# Substitutions in a nanobody against a barstar family protein

The target is a barstar family protein from Thiopseudomonas alkaliphila, possibly one domain of it.

Target sequence: MTTASGLFWVNQRPAVTVDYEFTPTAVNRCTLLSWLSETFQFAEYFGNNWDAAWDCLSEVPWNPQQPLRLYISFAKATVIEADALEQFIQLLADAASEWQSLAVYLQAPVNP

The binder is a 119-residue nanobody, and both chains are numbered sequentially.

Starting design: QVQLAETGGGLVQPGGARTLSCAASESISSFVILGWYRQAPGKPRELVAEIFRTGKTNYGDSLKGRFTISRDNAANTVNLQMNNLAPEDTALYYCNAFTASRTDVWLYWGQGTQVTVSS

The two are predicted to dock like this:
């Protein structure tokens, strides 16, 4: 019954219902920030940078009793900016830790 | 490509301490995330701790501040200090790494090292 807040590596889409999912082919600052802005409905004054994204996330009406569930898969990613990807994942980890209202299920290809 | 090897498992008494180490076959300085997961019999794998390239850390909910993750880029290891161990900490502990290049992301898992807390 309890959904833990945090980031979790998964082998496949989780069986539980997810609130949002994201399977980008291009992983860069623009695509990642745009997805966040659309998903969490950032204000029009959004400055389109990581600090601004954090400020906008602080305005989300987080409910620890009903955590949001995100499924994010990098399985189709073919063009990647590693620094942006790290910042994106770190931002989500920080949000999950700060508000205890976010479960992020991450998928990547497993190297045999 | 990347090989991860866990060491440091074994039998420990309740209240005891243990350090797990994970050695990587390549430099870890550019790895995006390094972490430890655990899986007890009949249970799903769960996050224990992870550390980002920036040094920021994240811990699983039920650890009560008993575990500390660190990375040693010079030694190419990621370590998990576990204190005040209890029977519920009994599990197979896996090291993992998340890497990214311009065209690929990869998740790597080690083979795991068993920690058994019993008395």
């Amino acid at each position: 019954m309890t959904t833990a807040s945090g980031l979790f590596w998964v082998n496949q889409r989780p069986a539980v219902t997810v609130d949002y999912e994201f399977t980008p082919t291009a992983v860069n600052r623009c695509t990642l920030l745009s997805w966040l802005s659309e998903t969490f409905q950032f204000a029009e004054y959004f400055g389109n940078n990581w600090d601004a994204a954090w400020d906008c996330l602080s305005e989300v009406p987080w409910n620890p009793q009903q955590p949001l569930r995100l499924y994010i898969s990098f399985a189709k990613a073919t063009v990647i900016e590693a620094d942006a990807l790290e910042q994106f994942i770190q931002l989500l980890a920080d949000a999950a830790s700060e508000w205890q209202s976010l479960a992020v299920y991450l998928q990547a290809p497993v190297n045999p | 490509q990347v090989q991860l090897a866990e060491t440091g498992g074994g039998l420990v008494q309740p209240g005891g301490a243990r350090t797990l180490s994970c050695a990587a076959s390549e430099s870890i300085s550019s790895f995006v995330i390094l972490g430890w997961y655990r899986q007890a019999p009949g249970k799903p794998r769960e996050l224990v701790a992870e550390i980002f390239r920036t040094g920021k850390t994240n811990y699983g909910d039920s650890l009560k501040g008993r575990f500390t993750i660190s990375r040693d880029n010079a030694a190419n290891t990621v370590n998990l200090q576990m204190n005040n161990l209890a029977p519920e900490d009994t599990a197979l502990y896996y090291c993992n790494a998340f890497t990214a290049s311009r065209t690929d992301v990869w998740l790597y898992w080690g083979q795991g090292t068993q920690v058994t807390v019993s008395s």

The site on the target spans a helical face from Ala82 to Asp94, the strand residue Trp9, and loops containing Phe74, Ile80 and Ala108 to Asn111. All structures and binding effects here are computed, not measured.

## 1. I33L+F98Y+L107T

The starting design is the first running best. Its CDR1 Ile33 touches target Ile89. In CDR3, Phe98 contacts target Trp9, Phe74, Leu85, Ile89 and Ala108, while Leu107 lies against target Trp9 and Val110 and forms backbone hydrogen bonds with Pro109 and Asn111.

Set against the target, this variant shows a large predicted loss in affinity. No reliable pose emerges, perhaps because two hydroxyls enter a nonpolar patch.

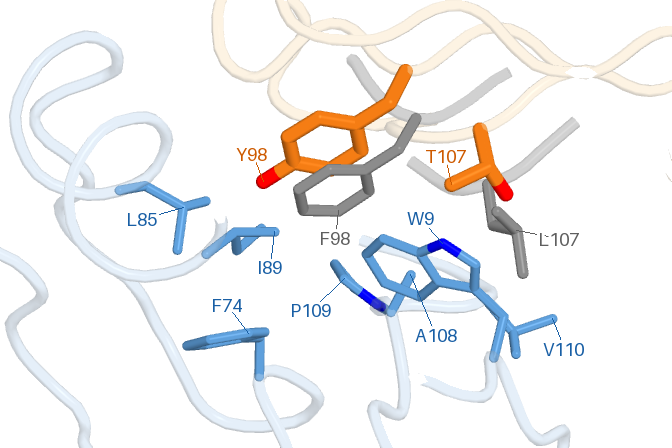
F98Y and L107T near target Trp9, Phe74 and Val110, with old side chains gray, new ones orange and target residues blue. The close-ups each come from a single predicted structure, whose polar contacts are dashed; the text counts only contacts that most of the models share.

## 2. K56F+F98W+R102D

CDR2 Lys56 rests on target Gln90 and forms a salt bridge with Asp94. Phe98 occupies the nonpolar patch, and CDR3 Arg102 bonds to target Ile80, backbone to backbone.

These substitutions are expected to lower affinity sharply. The binder's placement becomes uncertain. Phenylalanine cannot form the salt bridge, and tryptophan may overfill the patch.

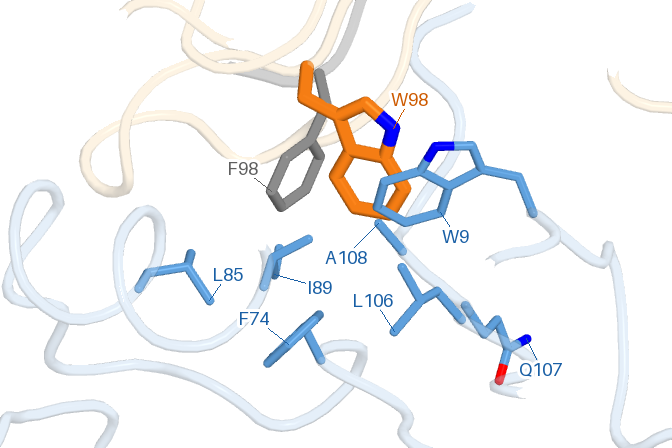
F98W overlaid on the earlier pose, near target Trp9, Phe74 and Leu85.

## 3. F52W+K56R+R102T

CDR2 Phe52 lies on target Ile89 and Gln90, Lys56 pairs with target Asp94, and Arg102 holds the target Ile80 backbone.

The takeaway is that predicted binding deteriorates. Trp52 and Arg56 both reach target Ala93, and the Asp94 bridge survives, but the pose shifts. Thr102 has no stable contact, binder Ile33 leaves target Ile89, and binder Arg53 loses its Asp83 bridge and its backbone bond to Glu86. The larger side chains may displace the binder.

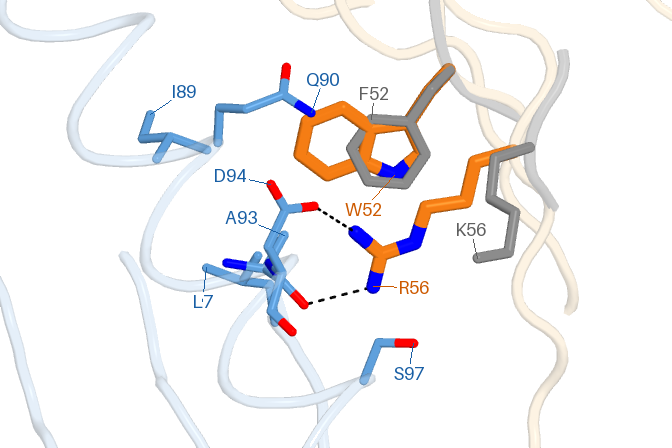
F52W and K56R near target Gln90, Ala93 and Asp94, with the old binder overlaid on the new pose.

## 4. F98L+S101T+W106I

In CDR3, Phe98 sits in the patch around target Trp9, Ser101 grazes target Ile80, and Trp106 covers target Pro109, Val110 and Asn111.

The expectation is that this variant greatly strengthens binding, and it becomes the running best. Leu98 keeps only Trp9, Ile106 keeps only Asn111, and Thr101 still grazes Ile80. Binder Val105 gains target Leu85, while binder Tyr108 loses its hydrogen bond to Asn111. Smaller side chains may let CDR3 settle, but the contacts do not readily explain so large a gain.

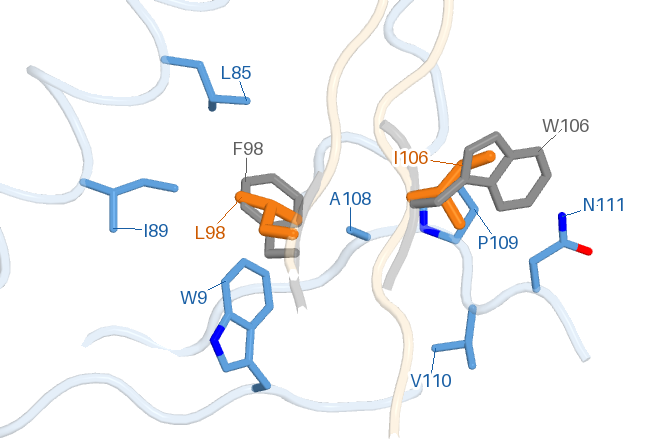
F98L and W106I near target Trp9, Leu85 and Asn111.

## 5. A100P+V105I+L107K

In CDR3, Ala100 touches target Ala82, Val105 contacts target Phe74, Ile80 and Leu85, and Leu107 lies on target Trp9 and Val110.

Predicted association is strongly disfavored relative to the running best, with no dependable pose. Lysine brings charge to a nonpolar surface, and proline may distort the loop.

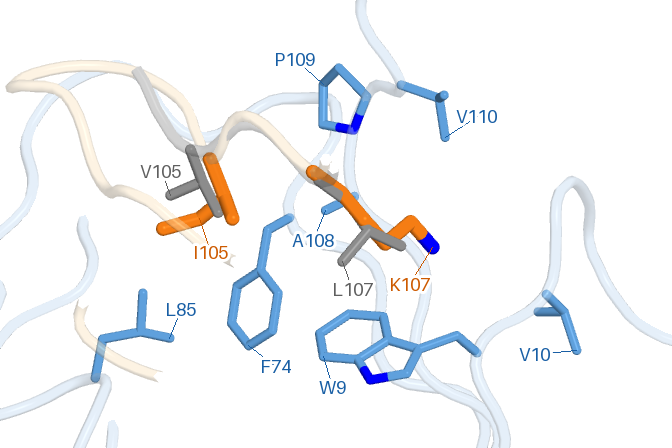
V105I and L107K overlaid on the earlier pose, near target Trp9, Phe74 and Val110.

## 6. E50R+R53S+L98F

In CDR2, Glu50 skims target Ala93, and Arg53 forms salt bridges with target Asp83 and Glu86. Leu98 touches target Trp9.

If these substitutions were made, binding would probably be about unchanged, so the running best stands. Arg50 reaches target Leu7, and Ser53 trades the salt bridges for a hydrogen bond to Glu86, keeping the backbone bond. Phe98 regains target Leu85, Ile89 and Ala108 as binder Val105 loses Leu85, suggesting that the two compete for space.

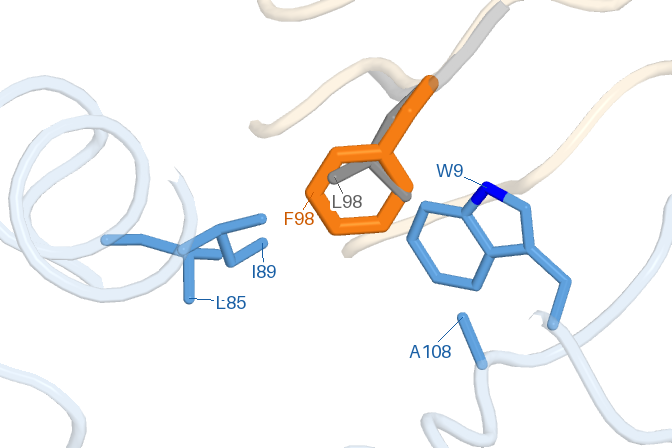
L98F near target Trp9, Leu85, Ile89 and Ala108.

## 7. V32R+I33K+T54N

CDR1 Val32 and Ile33 rest on target Glu86 and Ile89 respectively. CDR2 Thr54 makes a backbone hydrogen bond to Glu86.

Against the target, the variant gives a large computed loss in affinity and no trustworthy pose. Two long, charged side chains may fit poorly against the helix, despite the acidic Glu86 nearby.

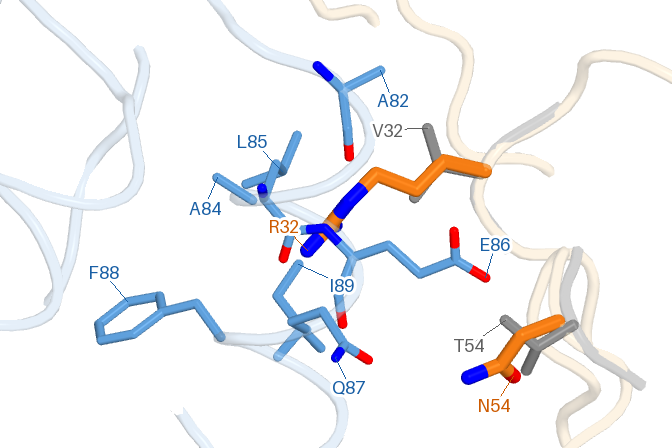
V32R and T54N overlaid on the earlier pose, near target Leu85, Glu86 and Ile89.

## 8. R53G+T54S+V105I

Arg53 bridges to target Asp83 and Glu86, Thr54 bonds to Glu86 through the backbone, and Val105 contacts target Phe74, Ile80 and Leu85.

This combination is expected to raise affinity, and it becomes the running best. Gly53 and Ser54 keep the backbone bonds, and Ser54 adds a hydrogen bond to target Gln90. Ile105 extends to target Val27, and binder Val32 gains Leu85. Fuller nonpolar packing may contribute, and the salt bridges appear dispensable. Ile105 alone is therefore unlikely to explain variant 5.

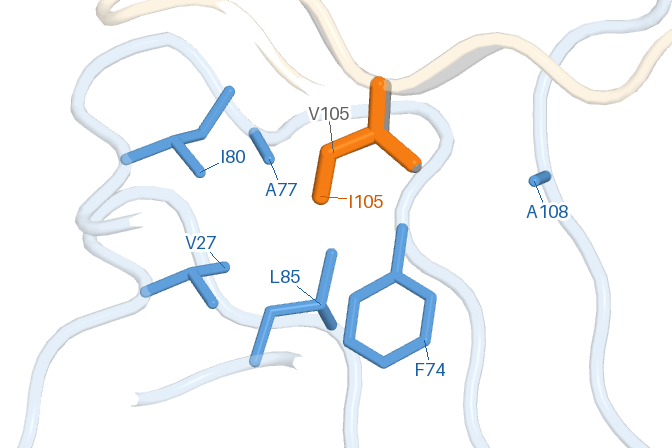
V105I near target Val27, Phe74, Ile80 and Leu85.

## 9. F52L+L98V+L107I

Phe52 spans target Glu86, Ile89 and Gln90. Leu98 and Leu107 both touch target Trp9, and Leu107 also meets Val110.

Here the prediction is that binding deteriorates. Leu52 loses Ile89, Val98 keeps Trp9, and Ile107 adds target Ala108. Binder Ser54 loses its Gln90 bond, and framework Tyr37 stops packing on Trp9 and bonds to its backbone instead. Binder Ile33 gains Trp9 and Ile105 gains Ala108, but the rearranged packing seems a poorer fit.

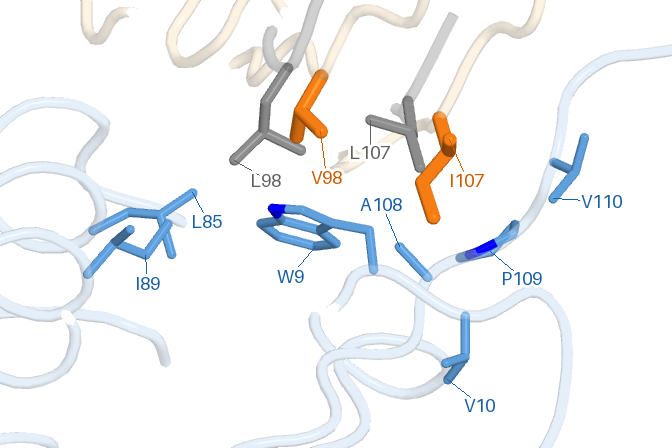
L107I and L98V near target Trp9, Ala108 and Val110.

## 10. N58W+A100R+L107A

CDR2 Asn58 brushes target Ala93, Ala100 meets target Ala82, and Leu107 covers target Trp9 and Val110.

My prediction is that this variant severely weakens binding. It has no well-defined pose. Alanine probably leaves Trp9 poorly covered, while the two bulky replacements may crowd the helix.

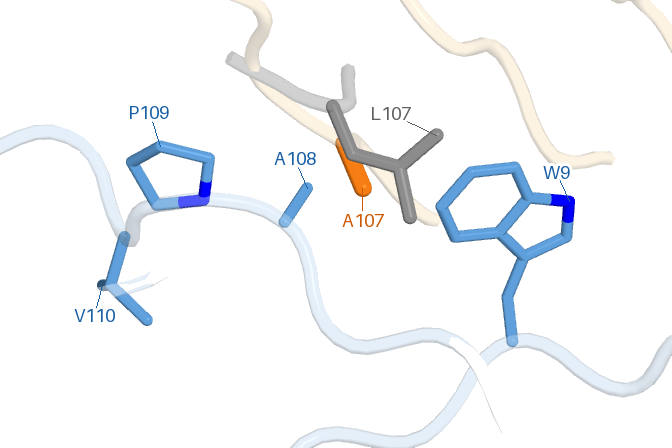
L107A near target Trp9, Pro109 and Val110.

## 11. F52K+K56H+Y108L

Phe52 lies along the target helix, Lys56 pairs with target Asp94, and CDR3 Tyr108 rests on target Asn111.

Modelled association is heavily disfavored relative to the running best, and no convincing pose appears. Two aromatic contacts go at once, and the shorter, mostly neutral histidine is unlikely to preserve the salt bridge.

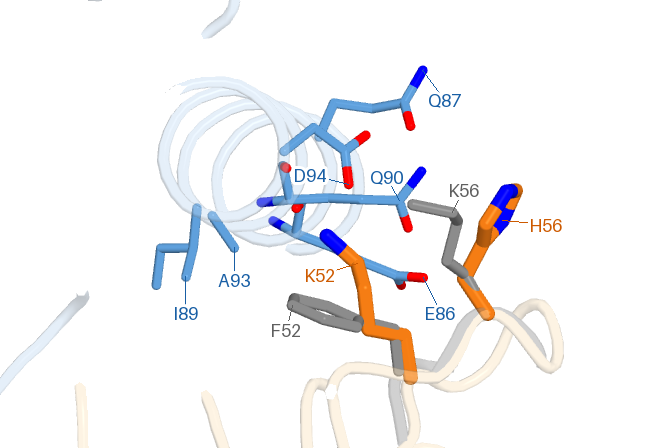
F52K and K56H overlaid on the earlier pose, near target Ile89, Gln90 and Asp94.

## 12. L98V+D104V+L107M

Leu98 contacts target Trp9, CDR3 Asp104 grazes target Ile80, and Leu107 contacts target Trp9 and Val110.

With these substitutions, binding would probably be badly compromised. Val98 keeps Trp9, and Val104 remains peripheral. Met107 retains the backbone bonds but exchanges Val110 for target Ala108. As in variant 9, binder Ile33 gains Trp9 and Tyr37 moves its bond to the Trp9 backbone. The shared Val98 may be too short, though the contacts leave the size of the loss unexplained.

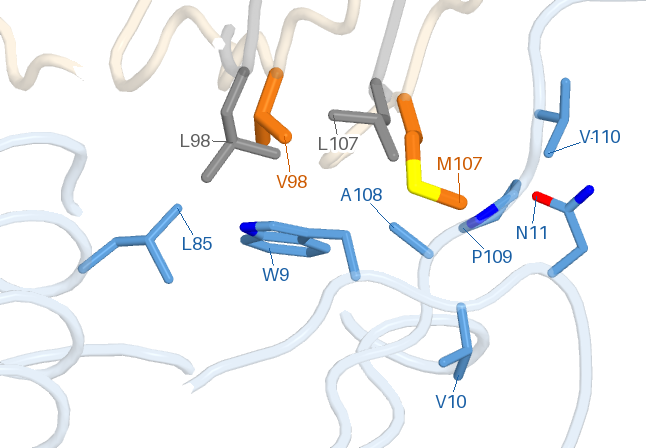
L107M and L98V near target Trp9, Ala108 and Val110.

## 13. E50Q+S54A+I106L

Glu50 skims target Ala93, Ser54 bonds to target Glu86 and Gln90, and Ile106 touches target Asn111.

Modelled against the target, this variant shows essentially no change in affinity and is not carried forward. Gln50 stays marginal, and Leu106 moves to target Pro109. Ala54 keeps the backbone bond to Glu86 but loses Gln90, suggesting that the serine hydroxyl matters little.

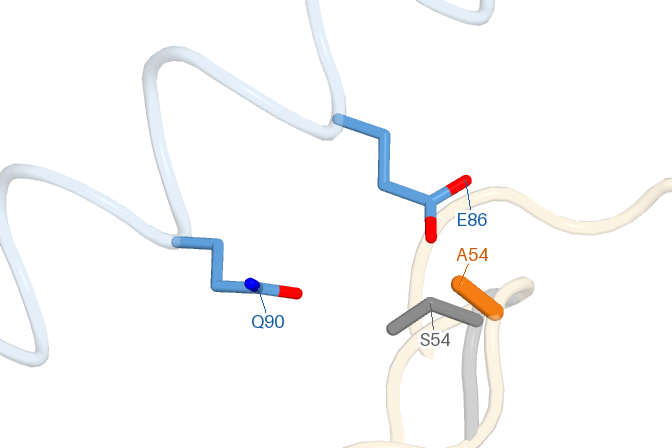
S54A near target Glu86 and Gln90.

## 14. R102E+T103D+D104E

Arg102 holds the target Ile80 backbone. Its CDR3 neighbors Thr103 and Asp104 only brush the same target loop.

These substitutions are expected to leave affinity about intact, and the running best stays. All three positions keep their contacts, although binder Gln1 loses a hydrogen bond to target Asn111. The side chains probably face solvent, which would explain the tolerated charge reversal.

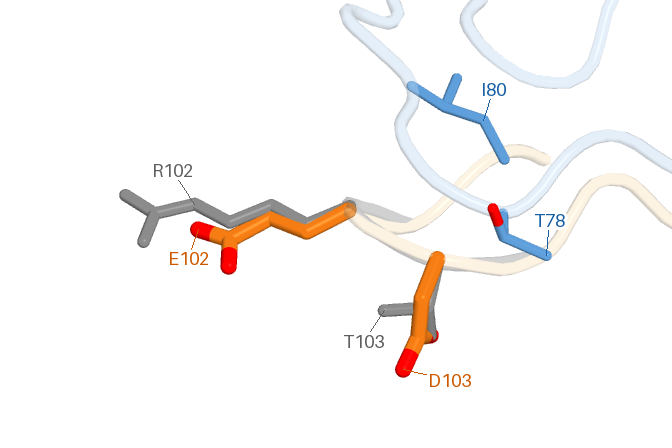
R102E and T103D near target Thr78 and Ile80.

## 15. R102Y+I105Q+L107A

Arg102 bonds to target Ile80, Ile105 sits among target Val27, Phe74, Ile80 and Leu85, and Leu107 covers target Trp9 and Val110.

The computed takeaway is that binding deteriorates steeply. No credible pose is found. A polar amide at 105 and a lone methyl at 107 probably undermine two hydrophobic anchors together.

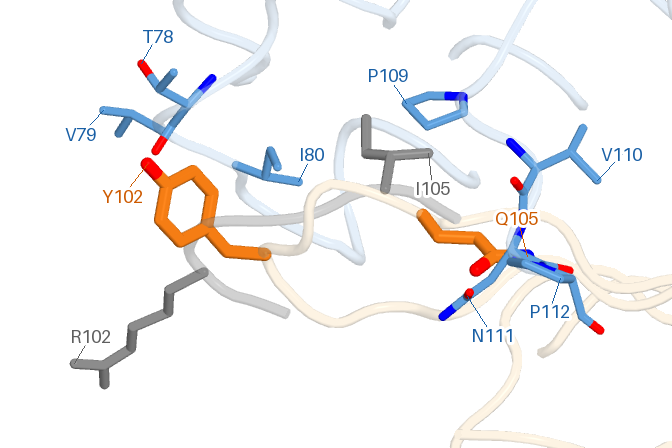
R102Y and I105Q overlaid on the earlier pose, near target Thr78, Ile80 and Pro109.

## 16. N96I+L98Y+Y108R

CDR3 Asn96 grazes target Trp9, Leu98 packs against it, and Tyr108 rests on target Asn111.

I predict that this variant greatly weakens binding. The pose is unresolved. As in variant 1, the hydroxyl of Tyr98 may suit the nonpolar patch poorly, though neither variant isolates it.

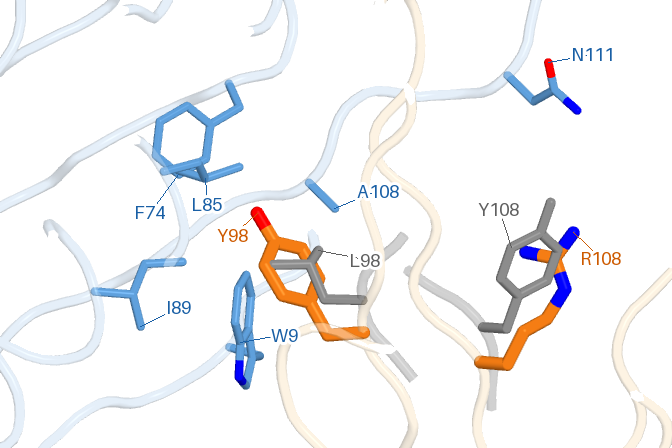
L98Y and Y108R near target Trp9, Leu85 and Asn111.

## What the target wants

The overall best is variant 8, which carries F98L+S101T+W106I and R53G+T54S+V105I. It is predicted to bind far better than the starting design, with a confidently modelled interface.

Final design: QVQLAETGGGLVQPGGARTLSCAASESISSFVILGWYRQAPGKPRELVAEIFGSGKTNYGDSLKGRFTISRDNAANTVNLQMNNLAPEDTALYYCNALTATRTDIILYWGQGTQVTVSS

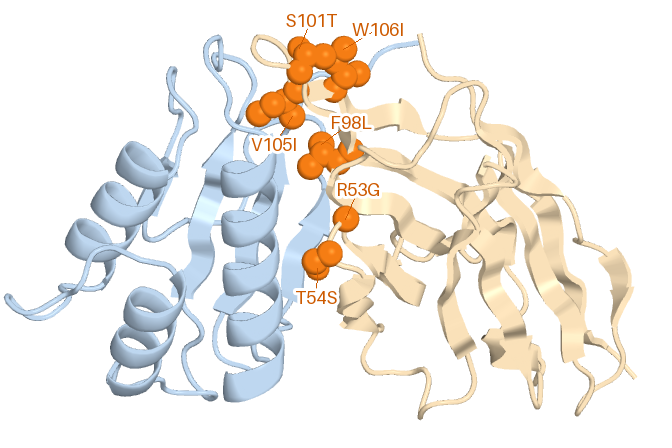
The whole final complex, with the target pale blue, the binder pale orange and side chains that differ from the start as orange spheres.

The predictions favor medium-sized aliphatic side chains in CDR3: Leu98 and Leu107 against target Trp9, and Ile105 among target Val27, Phe74, Ile80 and Leu85. Phenylalanine also appears acceptable at 98, and isoleucine or leucine serves at 106. Backbone bonds from binder 102 and 107 hold the target's loops, and binder Tyr37 and Tyr108 add aromatic contacts to Trp9 and Asn111.

Along the target helix, the predictions favor nonpolar Val32 and Ile33, aromatic Phe52, a small Ala100, and Lys56 opposite Asp94. Small residues at binder 53 and 54 suffice for the backbone bonds to Glu86, while 50 and 102 to 104 accept some changes in charge.

They argue against tyrosine, tryptophan or valine at 98, charged or polar residues at 33 and 105, and replacing Phe52, Lys56, Ala100, Leu107 or Tyr108. Because substitutions always come in groups, each preference at a single position remains an inference.